The target is a PilT protein domain protein from Sphingobacteriaceae.

Target sequence: MDSKVFLDANFLLDFLLKRKGYDIAFQLLSLAQKRKIKAFTNPSIIQTISFYLQKNFDPTISKVLLLELLKILTIVETDQETILNALNSPIKDIEDAIHYYTVLKHQLDYLITNDIDFLKLDSSLISIKTPTDFLKLFQD

Starting nanobody, numbered sequentially along the chain: EVQLVESGGGLVQAGGSLGLSCSASGLTLAASDSGWYRQAPGKQREFVARITIFGDTDYADTVKGRFTISRDNAKNTVYLQMNSLKPEDTAVYYCSSGIFFSSDYWGQGTLVTVSS

Structure prediction before any mutation:
């Protein structure tokens, strides 16, 4: 039962910066730490969260946080074919499209978001859930 | 490998003061949430104090105003300054720390004995 889950920047920032949504993000990442799920992100999200981390911490501390995070997360790459497929899709938000097609390329099971428009793309191909709704799947 | 080593425990008279240290290796305390817990003989381990990565502190009601947690990032050390000690403060004191999960690592403890 190793659900493969893609995590976006807002989710990870809620966790890293103890923002609103921290408690839910903590529970989900605790599942990943315990190897109950496999959690993924991509290099562009690492760049995004690094920018916001450095508003709070110097680069040395920011690197420590990112290195520790990558003990929990695995990076998936986005190649040119995936980007071209995303740009040719009907998904309006380019970043969401790229994340959607990255998830498809790597055969991940879930994409986690609070974005209402992105949630409408939920399907049998990719389950798109809020963090709260995803956690309900791991109830006893 | 992560190690947390407490020091500074000992025998002290009631009303006295004692400073505890917790030195870390393999873990950056400036990026960590850290805390102190204590366990008296025959009792459950109880929360004493914590400090977050952002420097926010919290204390058990039984120690508020008497104990102060602090962190020196350059020395990679967290401290517990204990003032106005009471016999009820007699316990083994443990530090804990973790970057994301604060109970990830624990020290072996340092004994504090407060005589009346």
């Amino acid at each position: 039962m190793d659900s493969k889950v893609f995590l976006d920047a807002n989710f990870l920032l809620d966790f890293l910066l103890k923002r609103k949504g921290y408690d839910i993000a903590f529970q989900l990442l605790s599942l990943a730490q315990k190897r109950k799920i496999k959690a993924f992100t991509n290099p562009s999200i690492i760049q995004t969260i690094s920018f916001y981390l450095q508003k709070n911490f110097d680069p040395t501390i920011s690197k420590v946080l990112l290195l520790e995070l990558l003990k929990i997360l695995t990076i998936v790459e986005t190649d040119q074919e995936t980007i071209l497929n995303a740009l040719n899709s009907p998904i309006k938000d380019i970043e969401d499209a790229i994340h959607y097609y990255t998830v498809l390329k790597h055969q991940l099971d879930y994409l986690i978001t609070n974005d209402i428009d992105f949630l409408k793309l939920d399907s049998s191909l990719i389950s798109i859930k809020t963090p709260t709704d995803f956690l309900k799947l791991f109830q006893d | 490998e992560v190690q947390l080593v407490e020091s500074g425990g000992g025998l002290v008279q009631a009303g006295g003061s004692l400073g505890l240290s917790c030195s870390a290796s393999g873990l950056t305390l400036a990026a960590s949430d850290s805390g102190w817990y204590r366990q008296a003989p025959g009792k459950q381990r109880e929360f004493v104090a914590r400090i977050t990565i952002f420097g926010d502190t919290d204390y058990a009601d039984t120690v508020k105003g008497r104990f102060t947690i602090s962190r020196d990032n350059a020395k990679n050390t967290v401290y517990l300054q204990m003032n106005s000690l009471k016999p009820e403060d007699t316990a083994v004191y443990y530090c804990s720390s973790g970057i994301f999960f604060s109970s990830d690592y624990w020290g072996q403890g340092t004994l504090v004995t407060v005589s009346s």

All structures and binding outcomes here are computed predictions rather than measurements.

Round 1. The nanobody's T28 grazes target I61 and V64, its I53 rests on target F57 and L65, and its I99 meets target E68. Is T28S/I53L/I99F predicted to harm binding?

Prediction: Yes, likely harmful. The variant has no reliable modelled placement, so contacts cannot show which mutation is responsible. The starting design remains the baseline.

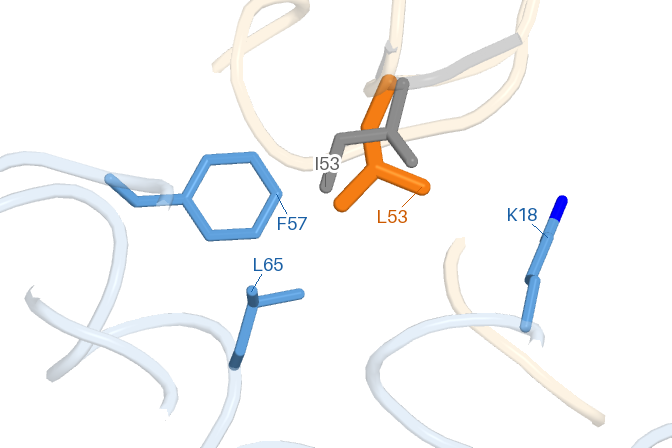
I53L near target K18, F57 and L65, with the old side chain gray, the new one orange and target residues blue. Only one of the repeated predictions is pictured each time, with dashes for its possible hydrogen bonds; the text goes by what most predictions agree on, which may be fewer bonds.

Round 2. In CDR2, I53 touches target F57 and L65, F54 touches target L17, K18 and F57, and D56 has no steady partner. Would I53L/F54W/D56E be expected to tighten or loosen the grip?

Prediction: Tighten it, making this the baseline. L53 keeps the same partners. W54 hydrogen-bonds to the target's L16 backbone and lies against L16, K18 and Y22. E56 packs against target K18 and forms a salt bridge with it, while binder D33 loses its own. Tryptophan's ring NH and glutamate's longer reach plausibly help, though neither is tested alone.

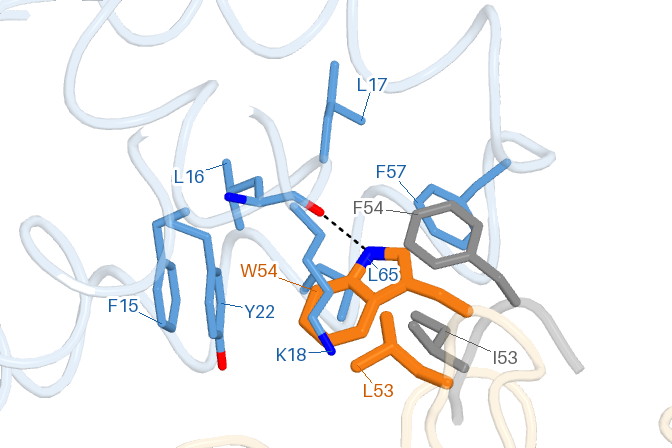
F54W and I53L among target F15, L16, L17, K18, Y22, F57 and L65.

Round 3. A30 in CDR1 sits against target I61. How would you describe the predicted impact of A30G?

Prediction: Positive, most likely, and G30 joins the baseline. Glycine only brushes I61, but the nanobody's framework residue N73 now packs there. Removing the methyl group may let the loop adjust and the framework draw closer.

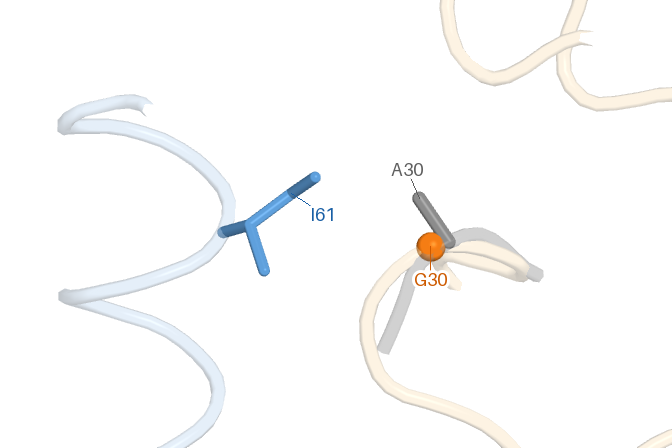
A30G beside target I61.

Round 4. A31 in CDR1 nestles against V64 and L65 on a target helix. What is A31T expected to do to binding?

Prediction: It weakens binding greatly and is dropped. No convincing bound arrangement emerges. The space beside the helix probably fits a methyl group but not threonine's larger, branched, partly polar side chain.

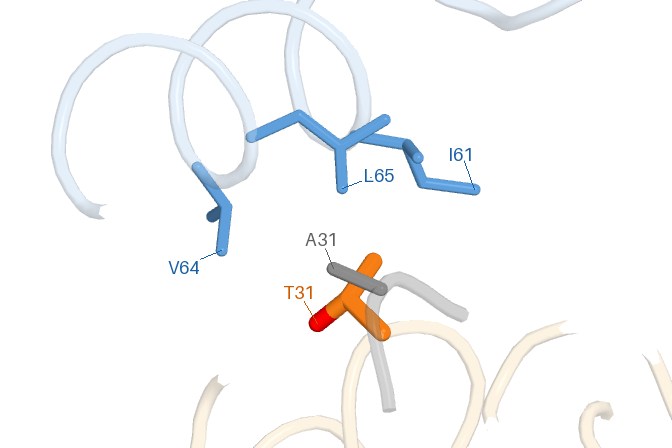
A31T beside target I61, V64 and L65.

Round 5. L53 in CDR2 contacts target F57 and L65. Is L53M predicted to harm binding?

Prediction: No, likely neutral, and the baseline keeps leucine. Methionine reaches the same residues, suggesting that this greasy patch accepts more than one shape of medium-sized hydrophobic side chain.

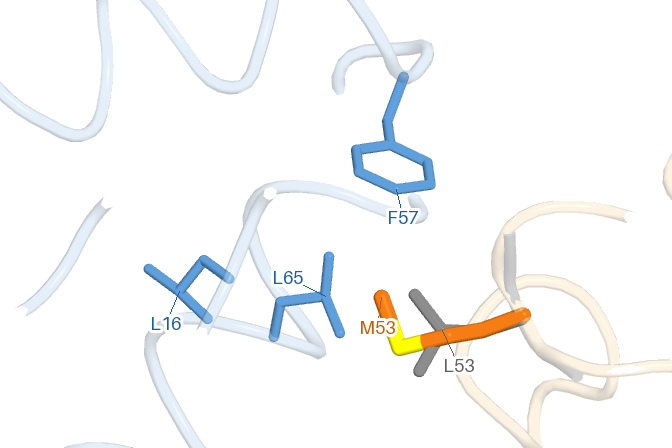
L53M near target L16, F57 and L65.

Round 6. Binder E56 packs and pairs with target K18. In CDR3, F100 lies among target F15, L16, L65, E68 and L69, while S102 skims E68. Would E56D/F100P/S102R tighten or loosen the modelled grip?

Prediction: Loosen it, so the baseline stands. D56 keeps the salt bridge without the packing, and P100 touches only target F15. R102 gains a salt bridge to target E68 but sits near the like charge of target K71. Losing the phenyl ring may outweigh the new charge pair, although the mutations are not separated.

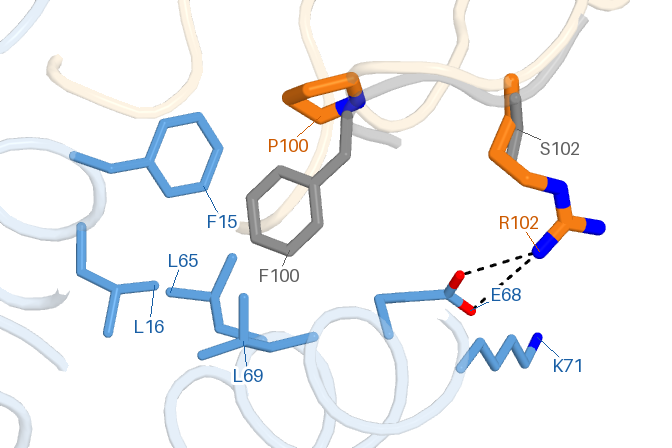
F100P and S102R with target F15, L16, L65, E68, L69 and K71.

Round 7. Binder E56 pairs with target K18, I99 leans on target E68, and F100 spans the target helices bearing F15 and L65. How would you describe the expected impact of E56I/I99M/F100Y?

Prediction: Negative, most likely, and none is kept. I56 touches K18 without a salt bridge, while M99 adds target V64. Y100 retains F15 but trades its other partners for target Y22 and F26, hydrogen-bonding to Y22. The lost charge pair or the ring's departure from L65 and L69 could explain the decline.

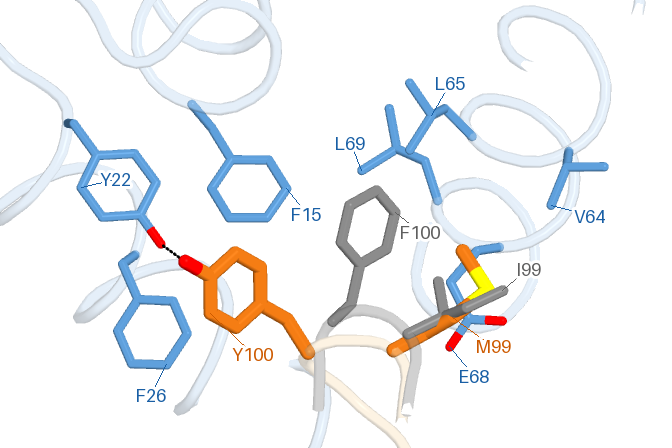
F100Y and I99M with target F15, Y22, F26, V64, L65, E68 and L69.

Round 8. Binder G30 brushes target I61, I99 meets target E68, and F101 in CDR3 sits among target F15, F26, L29, S30, Q33 and I72. What is G30D/I99L/F101M predicted to do to binding?

Prediction: It weakens binding sharply, and the baseline stays. The variant cannot be placed with confidence. Methionine may fill the phenyl ring's site poorly, or aspartate may be unwelcome beside hydrophobic I61, but neither idea is tested separately.

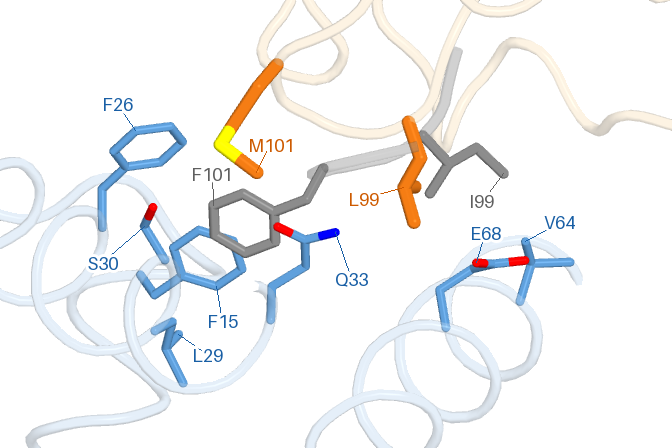
F101M and I99L, laid onto the baseline's pose, with target F15, F26, L29, S30, Q33, V64 and E68.

Round 9. Binder T28 touches target V64, A31 touches target V64 and L65, and F101 occupies the site around target F26. Is T28S/A31D/F101Q expected to harm binding?

Prediction: Yes, likely very harmful, and the set is discarded. No dependable complex emerges. Aspartate adds bulk and charge where threonine already fares badly, and glutamine puts a polar group in a largely hydrophobic site. Either might be enough.

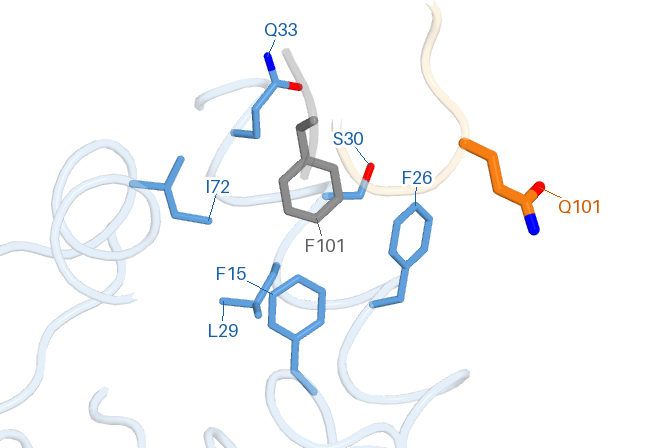
F101Q, laid onto the baseline's pose, with target F15, F26, L29, S30, Q33 and I72.

Round 10. Binder F100 contacts target F15, L16, L65, E68 and L69. Would F100N alone tighten or loosen the predicted grip?

Prediction: Loosen it, so phenylalanine stays. N100 retains only F15. This single mutation ties the loss to position 100, probably because a short polar amide cannot bridge the hydrophobic faces of the neighbouring helices.

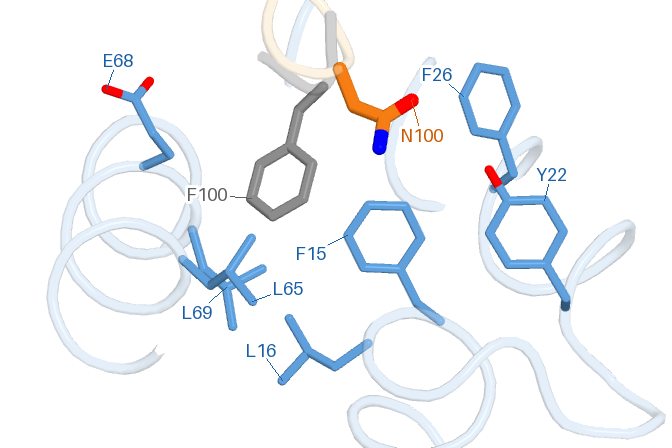
F100N among target F15, L16, Y22, F26, L65, E68 and L69.

Round 11. Binder T28 rests on target V64, S32 has no steady partner, and F100 lies between the target's F15 and L65 helices. How would you describe the computed impact of T28V/S32A/F100L?

Prediction: Negligible, most likely, leaving the baseline unchanged. V28 keeps V64, A32 makes no lasting contact, and L100 holds target F15, L65 and E68. Binder I99 gains V64 while N73 loses target I61. Leucine, unlike asparagine, still reaches both helices, suggesting that hydrophobic bulk matters more here than aromaticity.

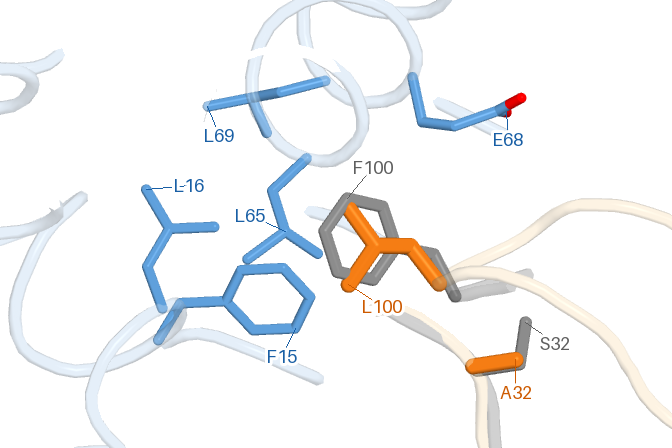
F100L and S32A with target F15, L16, L65, E68 and L69.

Round 12. S102 in CDR3 only grazes target E68. What is S102G expected to do to binding?

Prediction: Nothing notable; binding holds steady, and serine stays. G102 has no stable contact with the target, so the serine's glancing touch seems to contribute little.

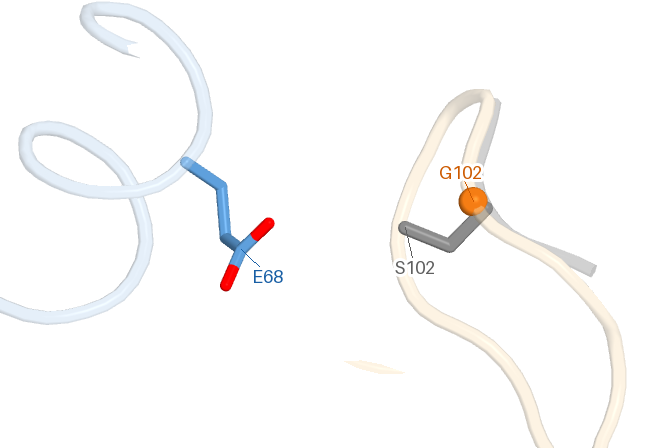
S102G near target E68.

Round 13. D33 in CDR1 and G98 and D104 in CDR3 all lack steady target contacts in the baseline. Is D33N/G98Q/D104E predicted to harm binding?

Prediction: No, likely beneficial, and this becomes the baseline. The new residues make no steady contacts either, so direct interactions do not explain the gain. Altered loop shape or the removal of a negative charge might contribute.

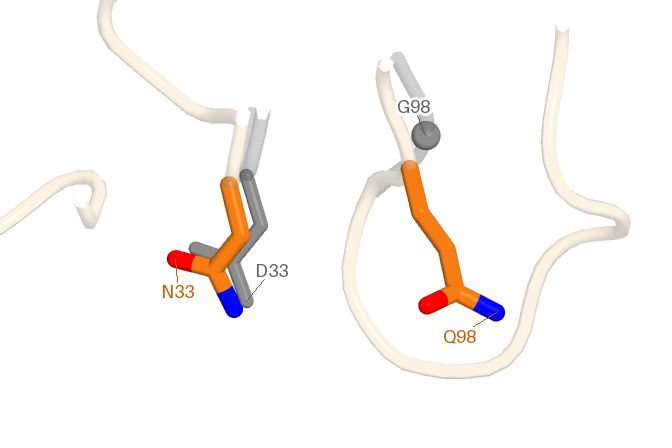
D33N and G98Q, with no target residue close enough to draw.

Round 14. Binder G30 lightly touches target F57 and I61, L53 lies on target F57 and L65, and F101 fills the site around target F26 and I72. Would G30Y/L53F/F101L tighten or loosen the modelled grip?

Prediction: Loosen it greatly, and none is adopted. The variant has no trustworthy placement. New rings at positions 30 and 53 could crowd the surface near F57, while leucine may underfill the site of binder F101. The blame cannot be divided among them.

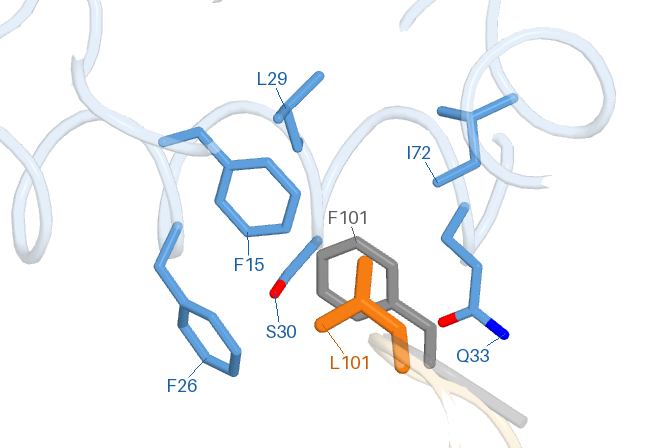
F101L with target F15, F26, L29, S30, Q33 and I72.

Round 15. Binder T28 contacts target V64, whereas binder S34 and D58 have no regular partners. How would you describe the predicted impact of T28V/S34T/D58T?

Prediction: Negligible, most likely, so the baseline holds. V28 still meets V64, T34 and T58 gain no partners, and binder F100 loses target L69. Valine resembles threonine in shape, which probably explains the preserved packing.

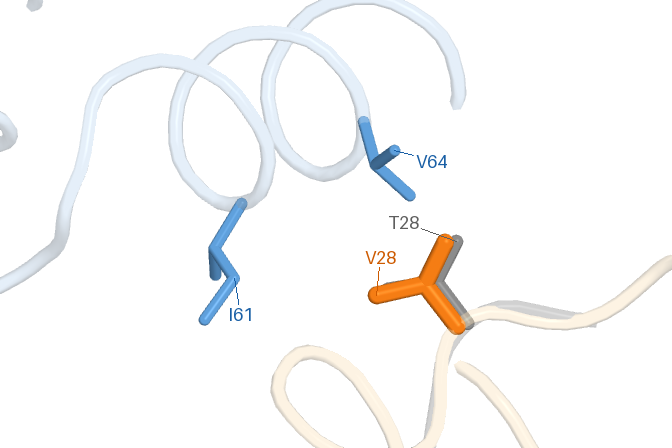
T28V beside target I61 and V64.

Round 16. Binder T28 again starts against target V64, while S32 in CDR1 and S103 in CDR3 make no lasting contact. What is T28V/S32A/S103P expected to do to binding?

Prediction: Nothing notable; binding holds steady and the baseline is retained. V28 keeps V64, and A32 and P103 remain without partners. Binder N73 loses target I61 and binder F100 loses target L69, suggesting that these particular contacts are dispensable.

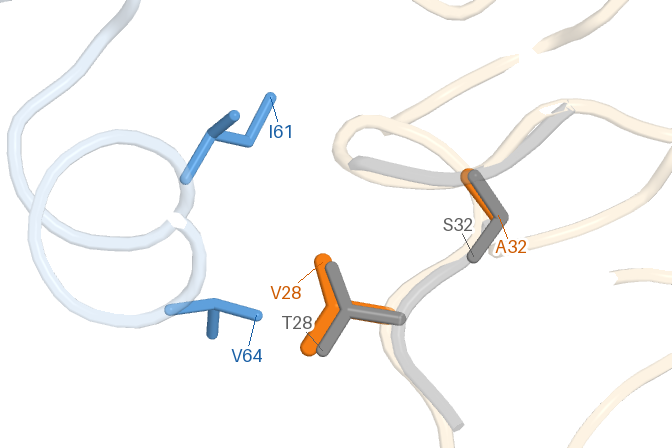
T28V and S32A with target I61 and V64.

Round 17. Binder N33 has no steady partner, and L53 rests on target F57 and L65. Binder W54 hydrogen-bonds to the target's L16 backbone and touches L16, L17, K18 and Y22. Is N33D/L53R/W54F predicted to harm binding?

Prediction: Yes, likely very harmful, and the baseline stays. D33 makes no steady contact. R53 keeps F57 and bonds to the L16 backbone but leaves L65, while F54 touches L17, K18 and F57 without a hydrogen bond. Binder E56 loses both its packing and its salt bridge with K18, and N73 loses target I61. A charge on the hydrophobic patch, combined with the loss of tryptophan, plausibly unsettles CDR2.

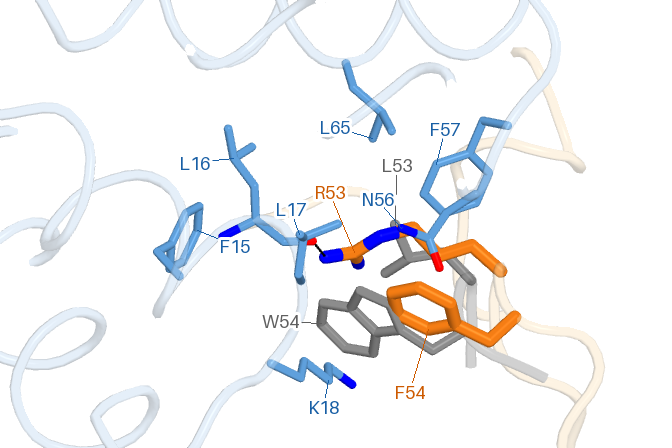
W54F and L53R among target F15, L16, L17, K18, N56, F57 and L65.

The best design comes from round 13. It carries A30G/D33N/I53L/F54W/D56E/G98Q/D104E, has a confidently modelled interface, and is predicted to bind far better than the starting nanobody.

Final sequence: EVQLVESGGGLVQAGGSLGLSCSASGLTLGASNSGWYRQAPGKQREFVARITLWGETDYADTVKGRFTISRDNAKNTVYLQMNSLKPEDTAVYYCSSQIFFSSEYWGQGTLVTVSS

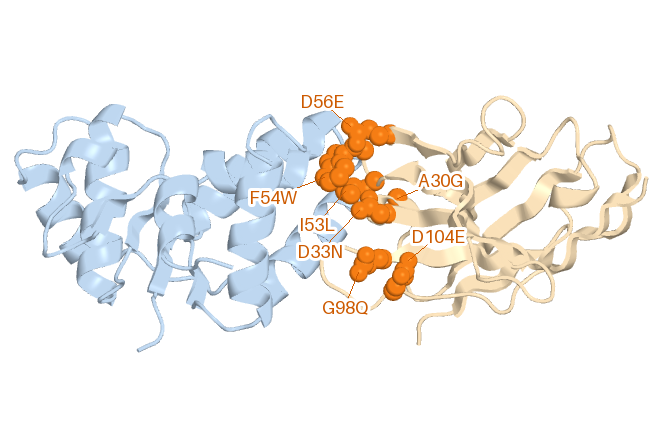
The whole final complex, with the target pale blue, the binder pale orange and side chains that differ from the start as orange spheres.

Against this target, the predictions favor large hydrophobic side chains in CDR3. Binder position 100 should span target F15 and L65, as phenylalanine does and leucine apparently can. Asparagine is unfavorable there, and proline and tyrosine appear only in poorer combinations. Phenylalanine is the safest choice at 101, facing target F26 and I72: every variant replacing it fares far worse, though each also carries other mutations.

In CDR2, the favored set is a medium-sized hydrophobic residue at 53 against target F57 and L65, tryptophan at 54 bonding to the target's L16 backbone, and glutamate at 56 pairing with target K18. In CDR1, the predictions prefer small residues, G30 and A31, beside the target helix bearing I61, V64 and L65. Binder N33, Q98 and E104 are favored as a group for reasons the contacts leave open, while positions 28, 32, 34, 58, 102 and 103 tolerate some change without gain.

The predictions argue against added bulk at binder position 31 and, less certainly, against aromatic or charged residues at 30 and 53. They also discourage giving up hydrophobic packing at 53 or 100 in exchange for a new hydrogen bond or salt bridge.